# Editing a nanobody against a plasmid stabilization system protein

The target was a plasmid stabilization system protein from Methylobacteriaceae.

Target sequence: MKLEISRRAARRLHEIADYIHRENPSAALHVQRTIRAAFALLATYPDAGRVVRPKLRRFVVPRLPYLIYYTVDETIDAVIIVTIRHAAQRRQN

Starting nanobody, numbered sequentially rather than by an antibody scheme: QLQLVESGGGLVQAGGSMRLSCAASRNFDAYVMGWHRQAPGKQRELVAKITPTSTNYADSVKGRFTISRDNTKNTVYLQMNSLKVEDTAVYYCAADSWFTGDSYWGQGTQVTVSS

Co-folded model of the target and the binder:
């Protein structure tokens, strides 16, 4: 399936990138590559994430404290990334 | 796929101003948008970049150049003030996806600063 990133998810990803570059720049490339690999996996295996509500799935990024929330839209053959949250910050929305 | 088209280049006198535009074929929120330049015989260098959350500038242009974006027009701008002869280059718009590794480039627009 193709991968689509919502405006909300894009903003969150840039916030994550900004935070890592500021606080731990040596880790920035590793975080980038790990999230890229997670997106590639979800595009190939859309059912990899746990269903947490109707039409919404959650995927835990391996070895990082990030949760990817996404939907699958079969009508356009796409995985849509809805948001990304830090595992310790679930209540911030 | 993302297509980028630059415009606004030309000839300007030193000390003058010029605005470059980069029209994108679709929404670019997921990309780091940027302006690069390549002077004759030199390597291409980053001039400025912008995301929804940040901007960055090369030291050589800080205080003189301003990058901005208009999401309703899918366009990125580079306002260039106090131009110097050393700013003469082909200016390229680029889009880099942090999350897929995809990179897209425009064809470039010539900026020539005369003394």
């Amino acid at each position: 399936m193709k991968l689509e990133i919502s405006r909300r998810a894009a903003r969150r990803l840039h916030e994550i990138a900004d935070y890592i570059h500021r606080e731990n720049p040596s880790a920035a490339l590793h975080v980038q590559r790990t999230i890229r690999a997670a997106f590639a996996l979800l595009a190939t295996y859309p059912d990899a994430g746990r269903v947490v509500r109707p039409k919404l799935r959650r995927f835990v990024v391996p070895r990082l404290p990030y949760l990817i929330y996404y939907t699958v839209d079969e009508t356009i053959d796409a995985v849509i990334i809805v948001t990304i949250r830090h595992a310790a910050q679930r209540r911030q929305n | 796929q993302l297509q980028l088209v630059e415009s606004g280049g030309g000839l300007v006198q030193a000390g003058g101003s010029m605005r470059l535009s980069c029209a994108a074929s679709r929404n670019f929120d997921a990309y780091v948008m940027g302006w690069h330049r390549q002077a004759p015989g030199k390597q291409r260098e980053l001039v400025a970049k912008i995301t929804p959350t940040s901007t960055n500038y090369a030291d050589s242009v800080k205080g003189r150049f301003t990058i901005s974006r208009d999401n309703t027009k899918n366009t990125v701008y580079l306002q260039m003030n106090s131009l110097k002869v050393e700013d003469t280059a082909v200016y390229y718009c680029a889009a880099d996806s942090w999350f897929t590794g995809d990179s897209y480039w425009g064809q470039g627009t010539q900026v020539t600063v005369s003394s």

All structures and binding outcomes described here were computed, and none was measured.

## Y31N/W98T/T100Y

The first mutant combined three edits. In the binder's CDR3, Trp98 lay against target Ala17 and Gln32, with a backbone hydrogen bond to the latter, and Thr100 grazed target Leu3 and Arg36. In CDR1, Tyr31 brushed target His14.

The calculation disfavored this mutant, so the starting design remained the baseline. No reliable binding arrangement emerged. Losing the broad tryptophan ring was a plausible cause, though the edits were not separated.

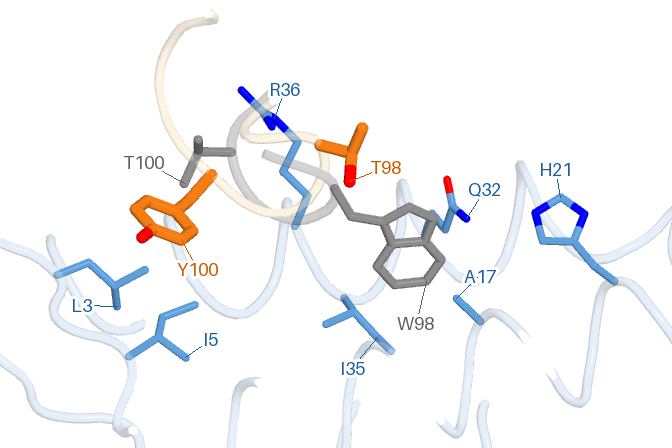
W98T and T100Y near target Ala17, Gln32 and Arg36, with old side chains gray, new ones orange and target residues blue. Here and below, any dashes link polar atoms that lie close in one sampled model; the text follows the consensus of the predictions, so the two can differ.

## T51Q

Binder Thr51, in CDR2, rested against target His14 and was replaced by glutamine.

This edit was strongly disfavored, and the nanobody could not be placed with confidence. A long, flexible side chain may not have fitted where the compact threonine sat.

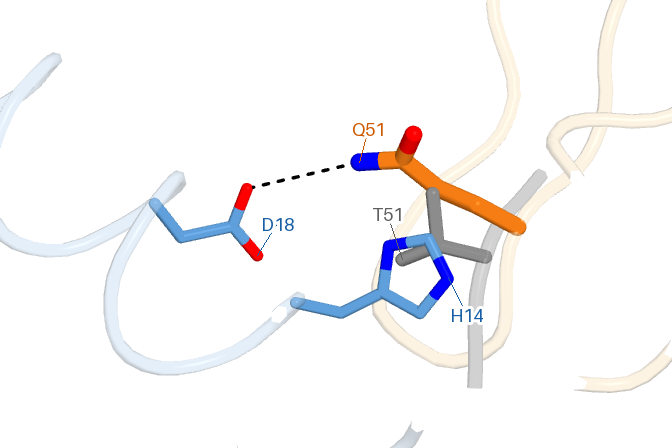
T51Q beside target His14 and Asp18.

## T53V

In CDR2, binder Thr53 contacted target His14 and hydrogen-bonded to target Asp18. Valine swapped its hydroxyl for a methyl group.

Favored by the calculation, this mutant became the baseline. Val53 nestled against target Arg11, His14 and Glu15. Binder Ser54 took over bonding to Asp18, and binder Pro52 gained a backbone hydrogen bond to Arg11. Valine probably suited the carbon-rich parts of these polar side chains, while its neighbor made up for the lost bond.

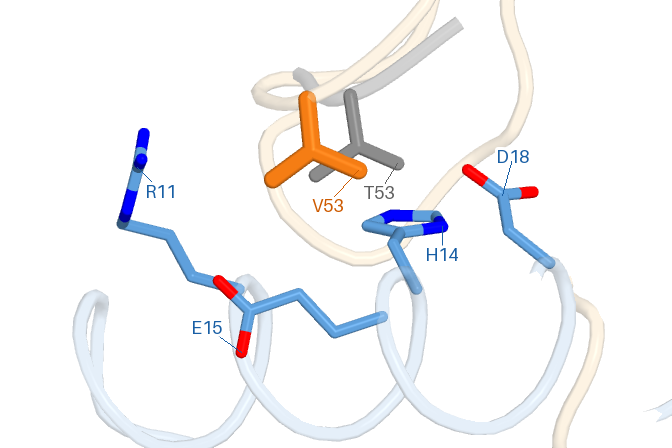
T53V among target Arg11, His14, Glu15 and Asp18.

## T51S

Serine kept the hydroxyl of binder Thr51, next to target His14, but removed its methyl group.

The calculation disfavored the edit. Ser51 still met His14, but three contacts disappeared elsewhere: binder Val53, Ser54 and Trp98 lost target Glu15, Asp18 and Val31, respectively. The methyl may have helped seat the whole nanobody.

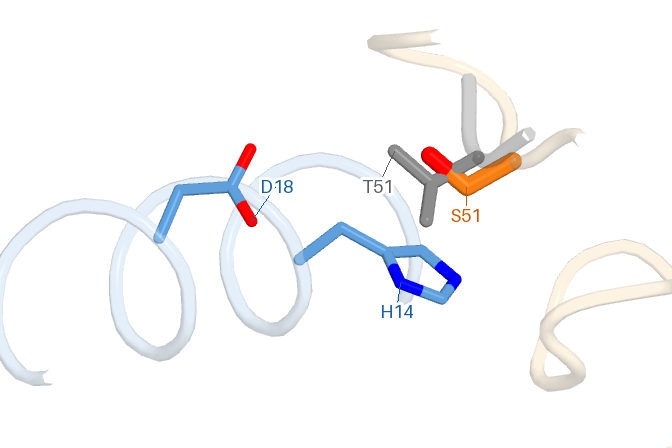
T51S with target His14 and Asp18.

## T51I

Isoleucine preserved the branching of binder Thr51 beside target His14, while exchanging its hydroxyl for an ethyl group.

The mutant was strongly disfavored and yielded no dependable complex. Extra bulk, the missing hydroxyl or both could have been responsible.

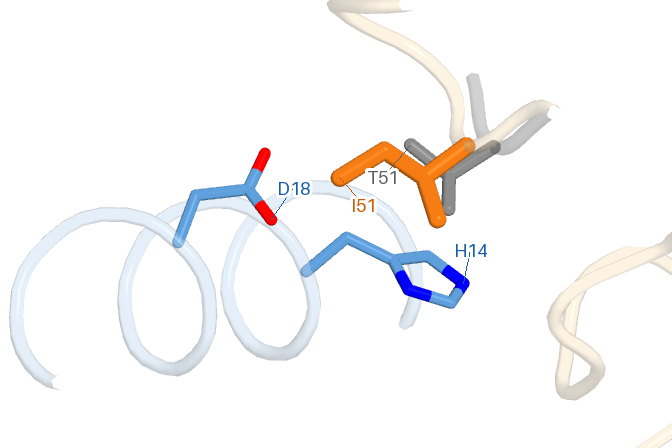
T51I overlaid on the baseline's pose, near target His14 and Asp18.

## T51N

Asparagine put a short polar amide where binder Thr51 met target His14.

The calculation disfavored it by a wide margin, even though Asn51 kept the His14 contact and added a hydrogen bond to target Asp18. The contacts did not explain this result. Together, the substitutions suggested that threonine's particular size and shape mattered.

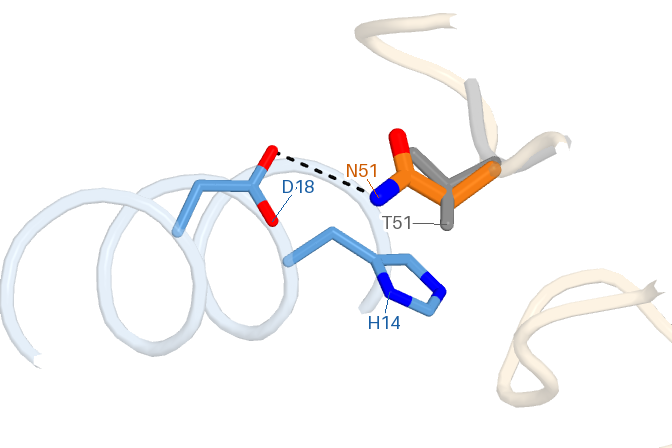
T51N next to target His14 and Asp18.

## Y31H/T100W/G101Y

These edits placed aromatic rings at three marginal positions. Binder Tyr31 brushed target His14, while CDR3 residues Thr100 and Gly101 only just reached target Arg36.

The combination was disfavored. His31 stayed marginal, Trp100 reached target Ile5 and Tyr101 leaned on Arg36, but binder Trp98 lost target Val31. The added bulk may have disturbed the existing CDR3 fit, although no single edit could be blamed.

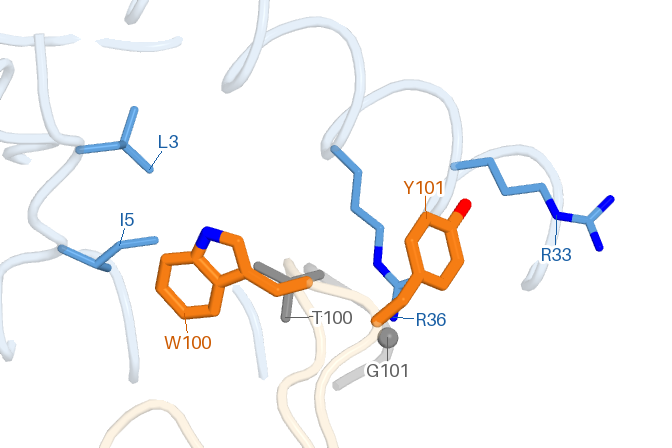
T100W and G101Y with target Leu3, Ile5, Arg33 and Arg36.

## A30F/V32I/F99Y

In CDR1, binder Ala30 grazed target Ala10 and His14, and binder Val32 also skimmed His14. In CDR3, Phe99 lay against target Leu13 and Phe39, with a backbone hydrogen bond to target Arg36. All three side chains were enlarged.

The calculation favored this mutant, and its edits joined T53V in the baseline. Phe30 contacted target Ile5 and Leu13 and made a backbone hydrogen bond to His14, while Ile32 remained peripheral. Tyr99 met target Leu13 and Ile35 and hydrogen-bonded to the Leu13 backbone. Fuller coverage of this hydrophobic patch, with a polar anchor, probably helped, but the gain belonged to the set.

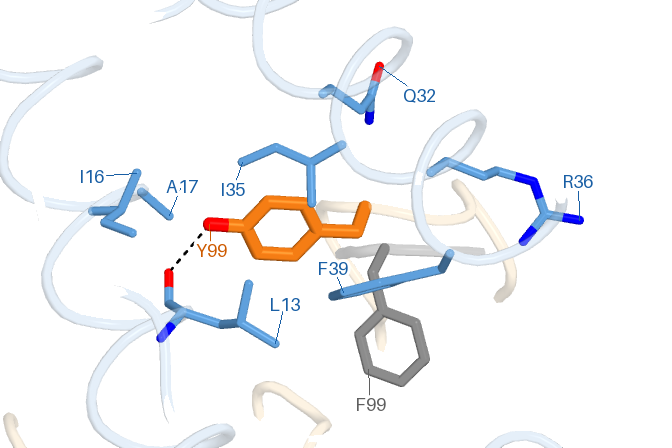
F99Y among target Leu13, Ile35, Arg36 and Phe39.

## Y31L/W98E/Y99V

Three binder aromatics were removed together. Tyr31 had only slight contact with target His14, Trp98 spanned target Ala17, His21, Ala28, Val31 and Gln32, and Tyr99 engaged target Leu13 and Ile35.

This mutant was heavily disfavored, with no trustworthy placement on the target. A charged glutamate and a small valine were probably poor substitutes for two rings on a largely nonpolar surface, though their separate effects were unknown.

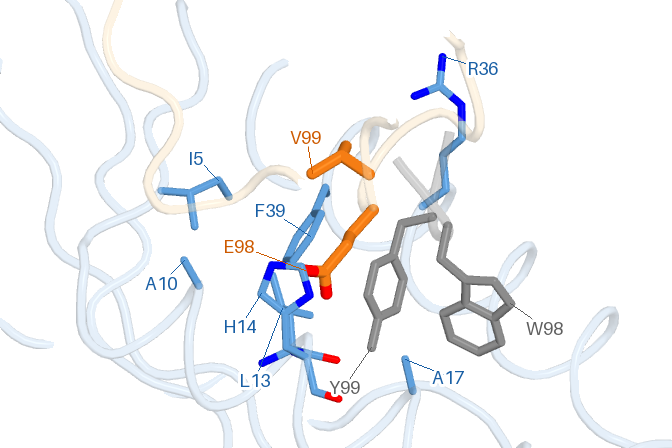
W98E and Y99V overlaid on the baseline's pose, near target Leu13, Ala17, Arg36 and Phe39.

## G101D

Binder Gly101, in CDR3, had no consistent target contact in this baseline. Aspartate gave it a short, negatively charged side chain.

The edit was favored by the calculation and carried forward. Asp101 formed a salt bridge with target Arg36. Binder Trp98 also gained a backbone hydrogen bond to Arg36, and binder Tyr99 reached target Phe39. Pairing the charges likely steadied the loop.

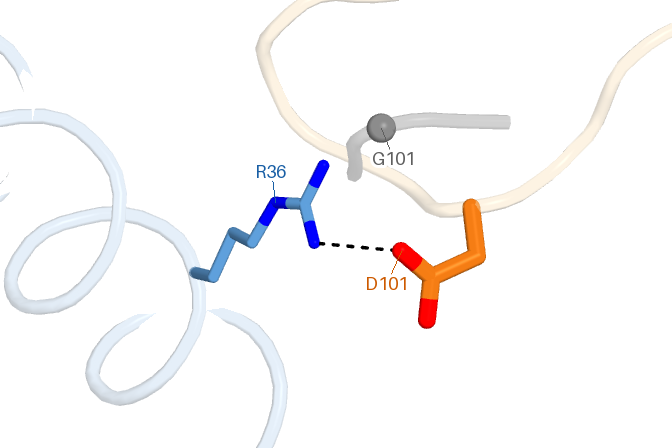
G101D beside target Arg36.

## F30S

Small, polar serine replaced binder Phe30, which covered target Ile5 and Leu13 and made a backbone hydrogen bond to target His14.

The calculation strongly disfavored the swap. Ser30 retained only Ile5, and CDR3 contacts shifted, with some gained but target Ala28 and Ile35 lost by binder Trp98 and Tyr99, respectively. The ring apparently both covered hydrophobic surface and supported the neighboring loop.

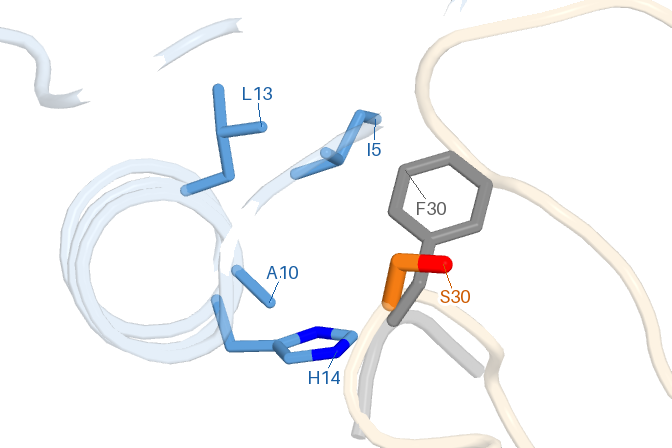
F30S with target Ile5, Ala10, Leu13 and His14.

## Y99H

Binder Tyr99 touched target Leu13, Ile35 and Phe39 and hydrogen-bonded to the Leu13 backbone. Histidine offered a smaller, more polar ring.

It was strongly disfavored, and the binding geometry became uncertain. Histidine was perhaps too short to reach that backbone and less able to fill the hydrophobic space.

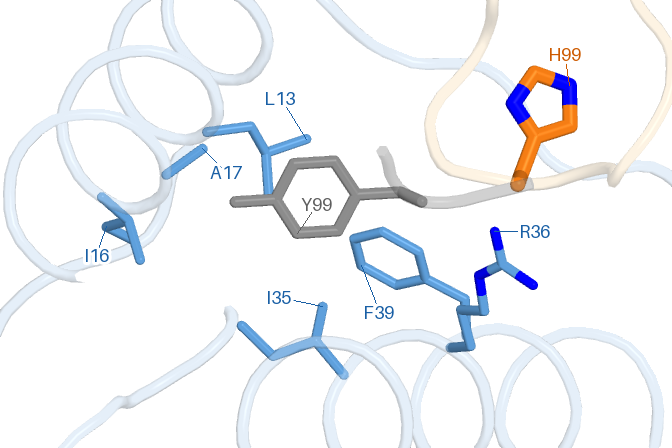
Y99H overlaid on the baseline's pose, among target Leu13, Ile35 and Phe39.

## P52I

Binder Pro52, which sat against target His14 in CDR2, became isoleucine.

The calculation disfavored this mutant sharply and found no convincing complex. Proline restricts the backbone, so it may have held the loop in a shape that matched the target helix.

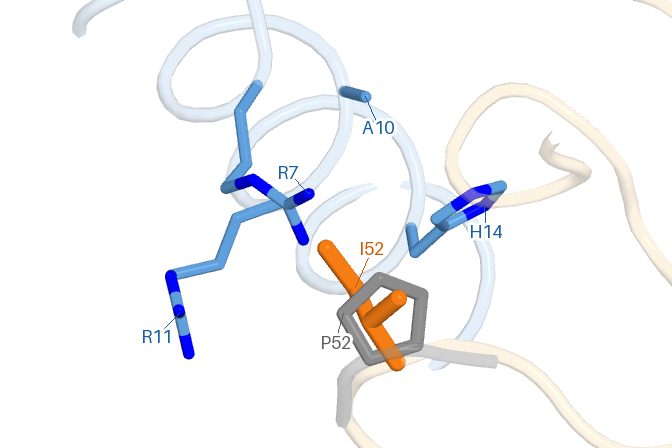
P52I near target Arg7, Ala10, Arg11 and His14.

## N27D/Y31T/T51Y

This mutant altered CDR1 and CDR2. Binder Asn27 and Tyr31 lightly touched target Arg7 and His14, respectively, while binder Thr51 rested against His14.

The trio was strongly disfavored and could not be positioned reliably. A bulky tyrosine replacing Thr51 was the likeliest cause given the earlier single edits, but the other two may have contributed.

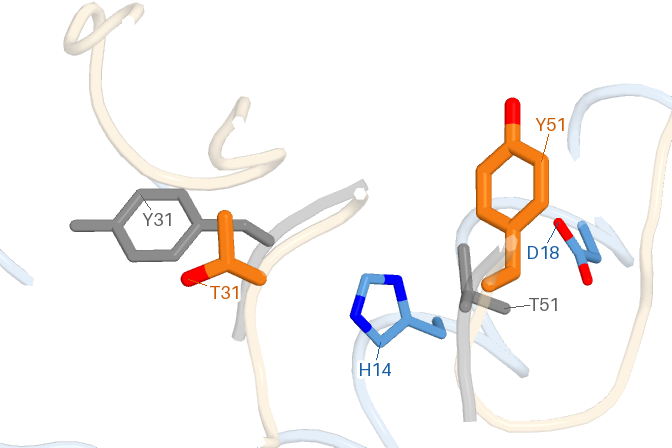
Y31T and T51Y overlaid on the baseline's pose, beside target His14 and Asp18.

## F28Y

Tyrosine added a hydroxyl to binder Phe28, a CDR1 residue without persistent target contact.

The calculation was essentially indifferent, and the baseline kept phenylalanine. Tyr28 made no lasting contact either, which probably explained the lack of effect.

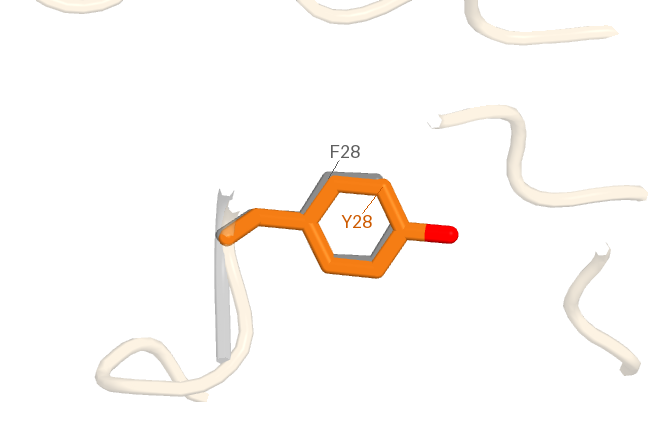
F28Y, with no target residue close enough to be drawn.

## Y99A

Alanine removed the ring of binder Tyr99, which contacted target Leu13, Ile35 and Phe39, along with its hydrogen-bonding hydroxyl.

This edit was disfavored by a large margin. Ala99 kept only Phe39. Binder Trp98 picked up Leu13 and Ile35 but lost target His21 and Ala28, as though sliding toward the vacancy. Binder Phe30 lost its bond to target His14, and a new backbone hydrogen bond from binder Ser97 to target Arg36 apparently could not compensate.

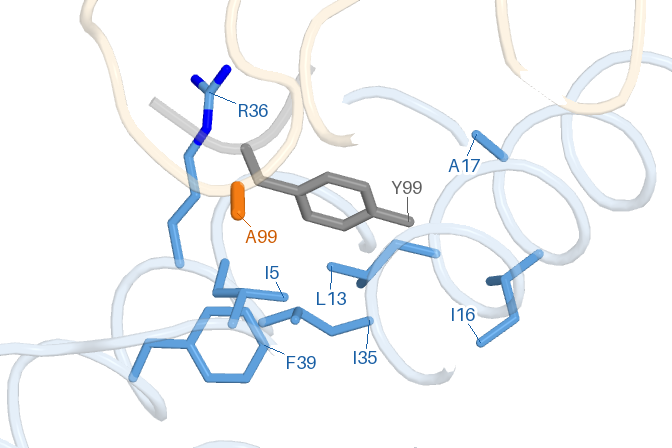
Y99A among target Leu13, Ile35, Arg36 and Phe39.

## The resulting design and the target's preferences

The best design carried A30F/V32I/T53V/F99Y/G101D. The calculation strongly favored it over the start, and its interface was predicted with confidence.

Final sequence: QLQLVESGGGLVQAGGSMRLSCAASRNFDFYIMGWHRQAPGKQRELVAKITPVSTNYADSVKGRFTISRDNTKNTVYLQMNSLKVEDTAVYYCAADSWYTDDSYWGQGTQVTVSS

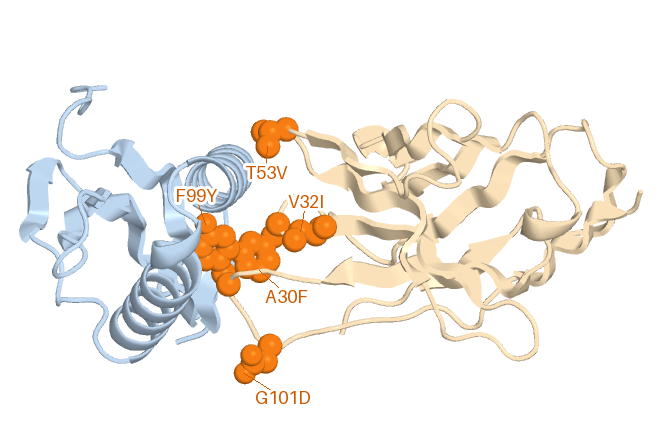
The whole final complex, with the target pale blue, the binder pale orange and side chains that differ from the start as orange spheres.

The predictions favored large aromatics on the target's hydrophobic surface: binder Phe30 over target Ile5 and Leu13, and binder Tyr99 against target Leu13, Ile35 and Phe39, with a hydrogen bond to the Leu13 backbone. Binder Trp98 bridged the helices bearing target Ala17 and Gln32, although it was never edited alone.

Around target His14, they favored a compact CDR2: threonine at 51, proline at 52 and nonpolar valine at 53, with Ser54 bonding to target Asp18. Acidic binder residues complemented the target's arginines, Asp101 pairing with Arg36 and the unedited Asp29 with Arg7.

The predictions argued against shrinking binder positions 30 or 99, replacing Thr51 or Pro52 and, less certainly, removing Trp98 or crowding positions 100 and 101 with rings. An extra contact alone did not guarantee better predicted binding.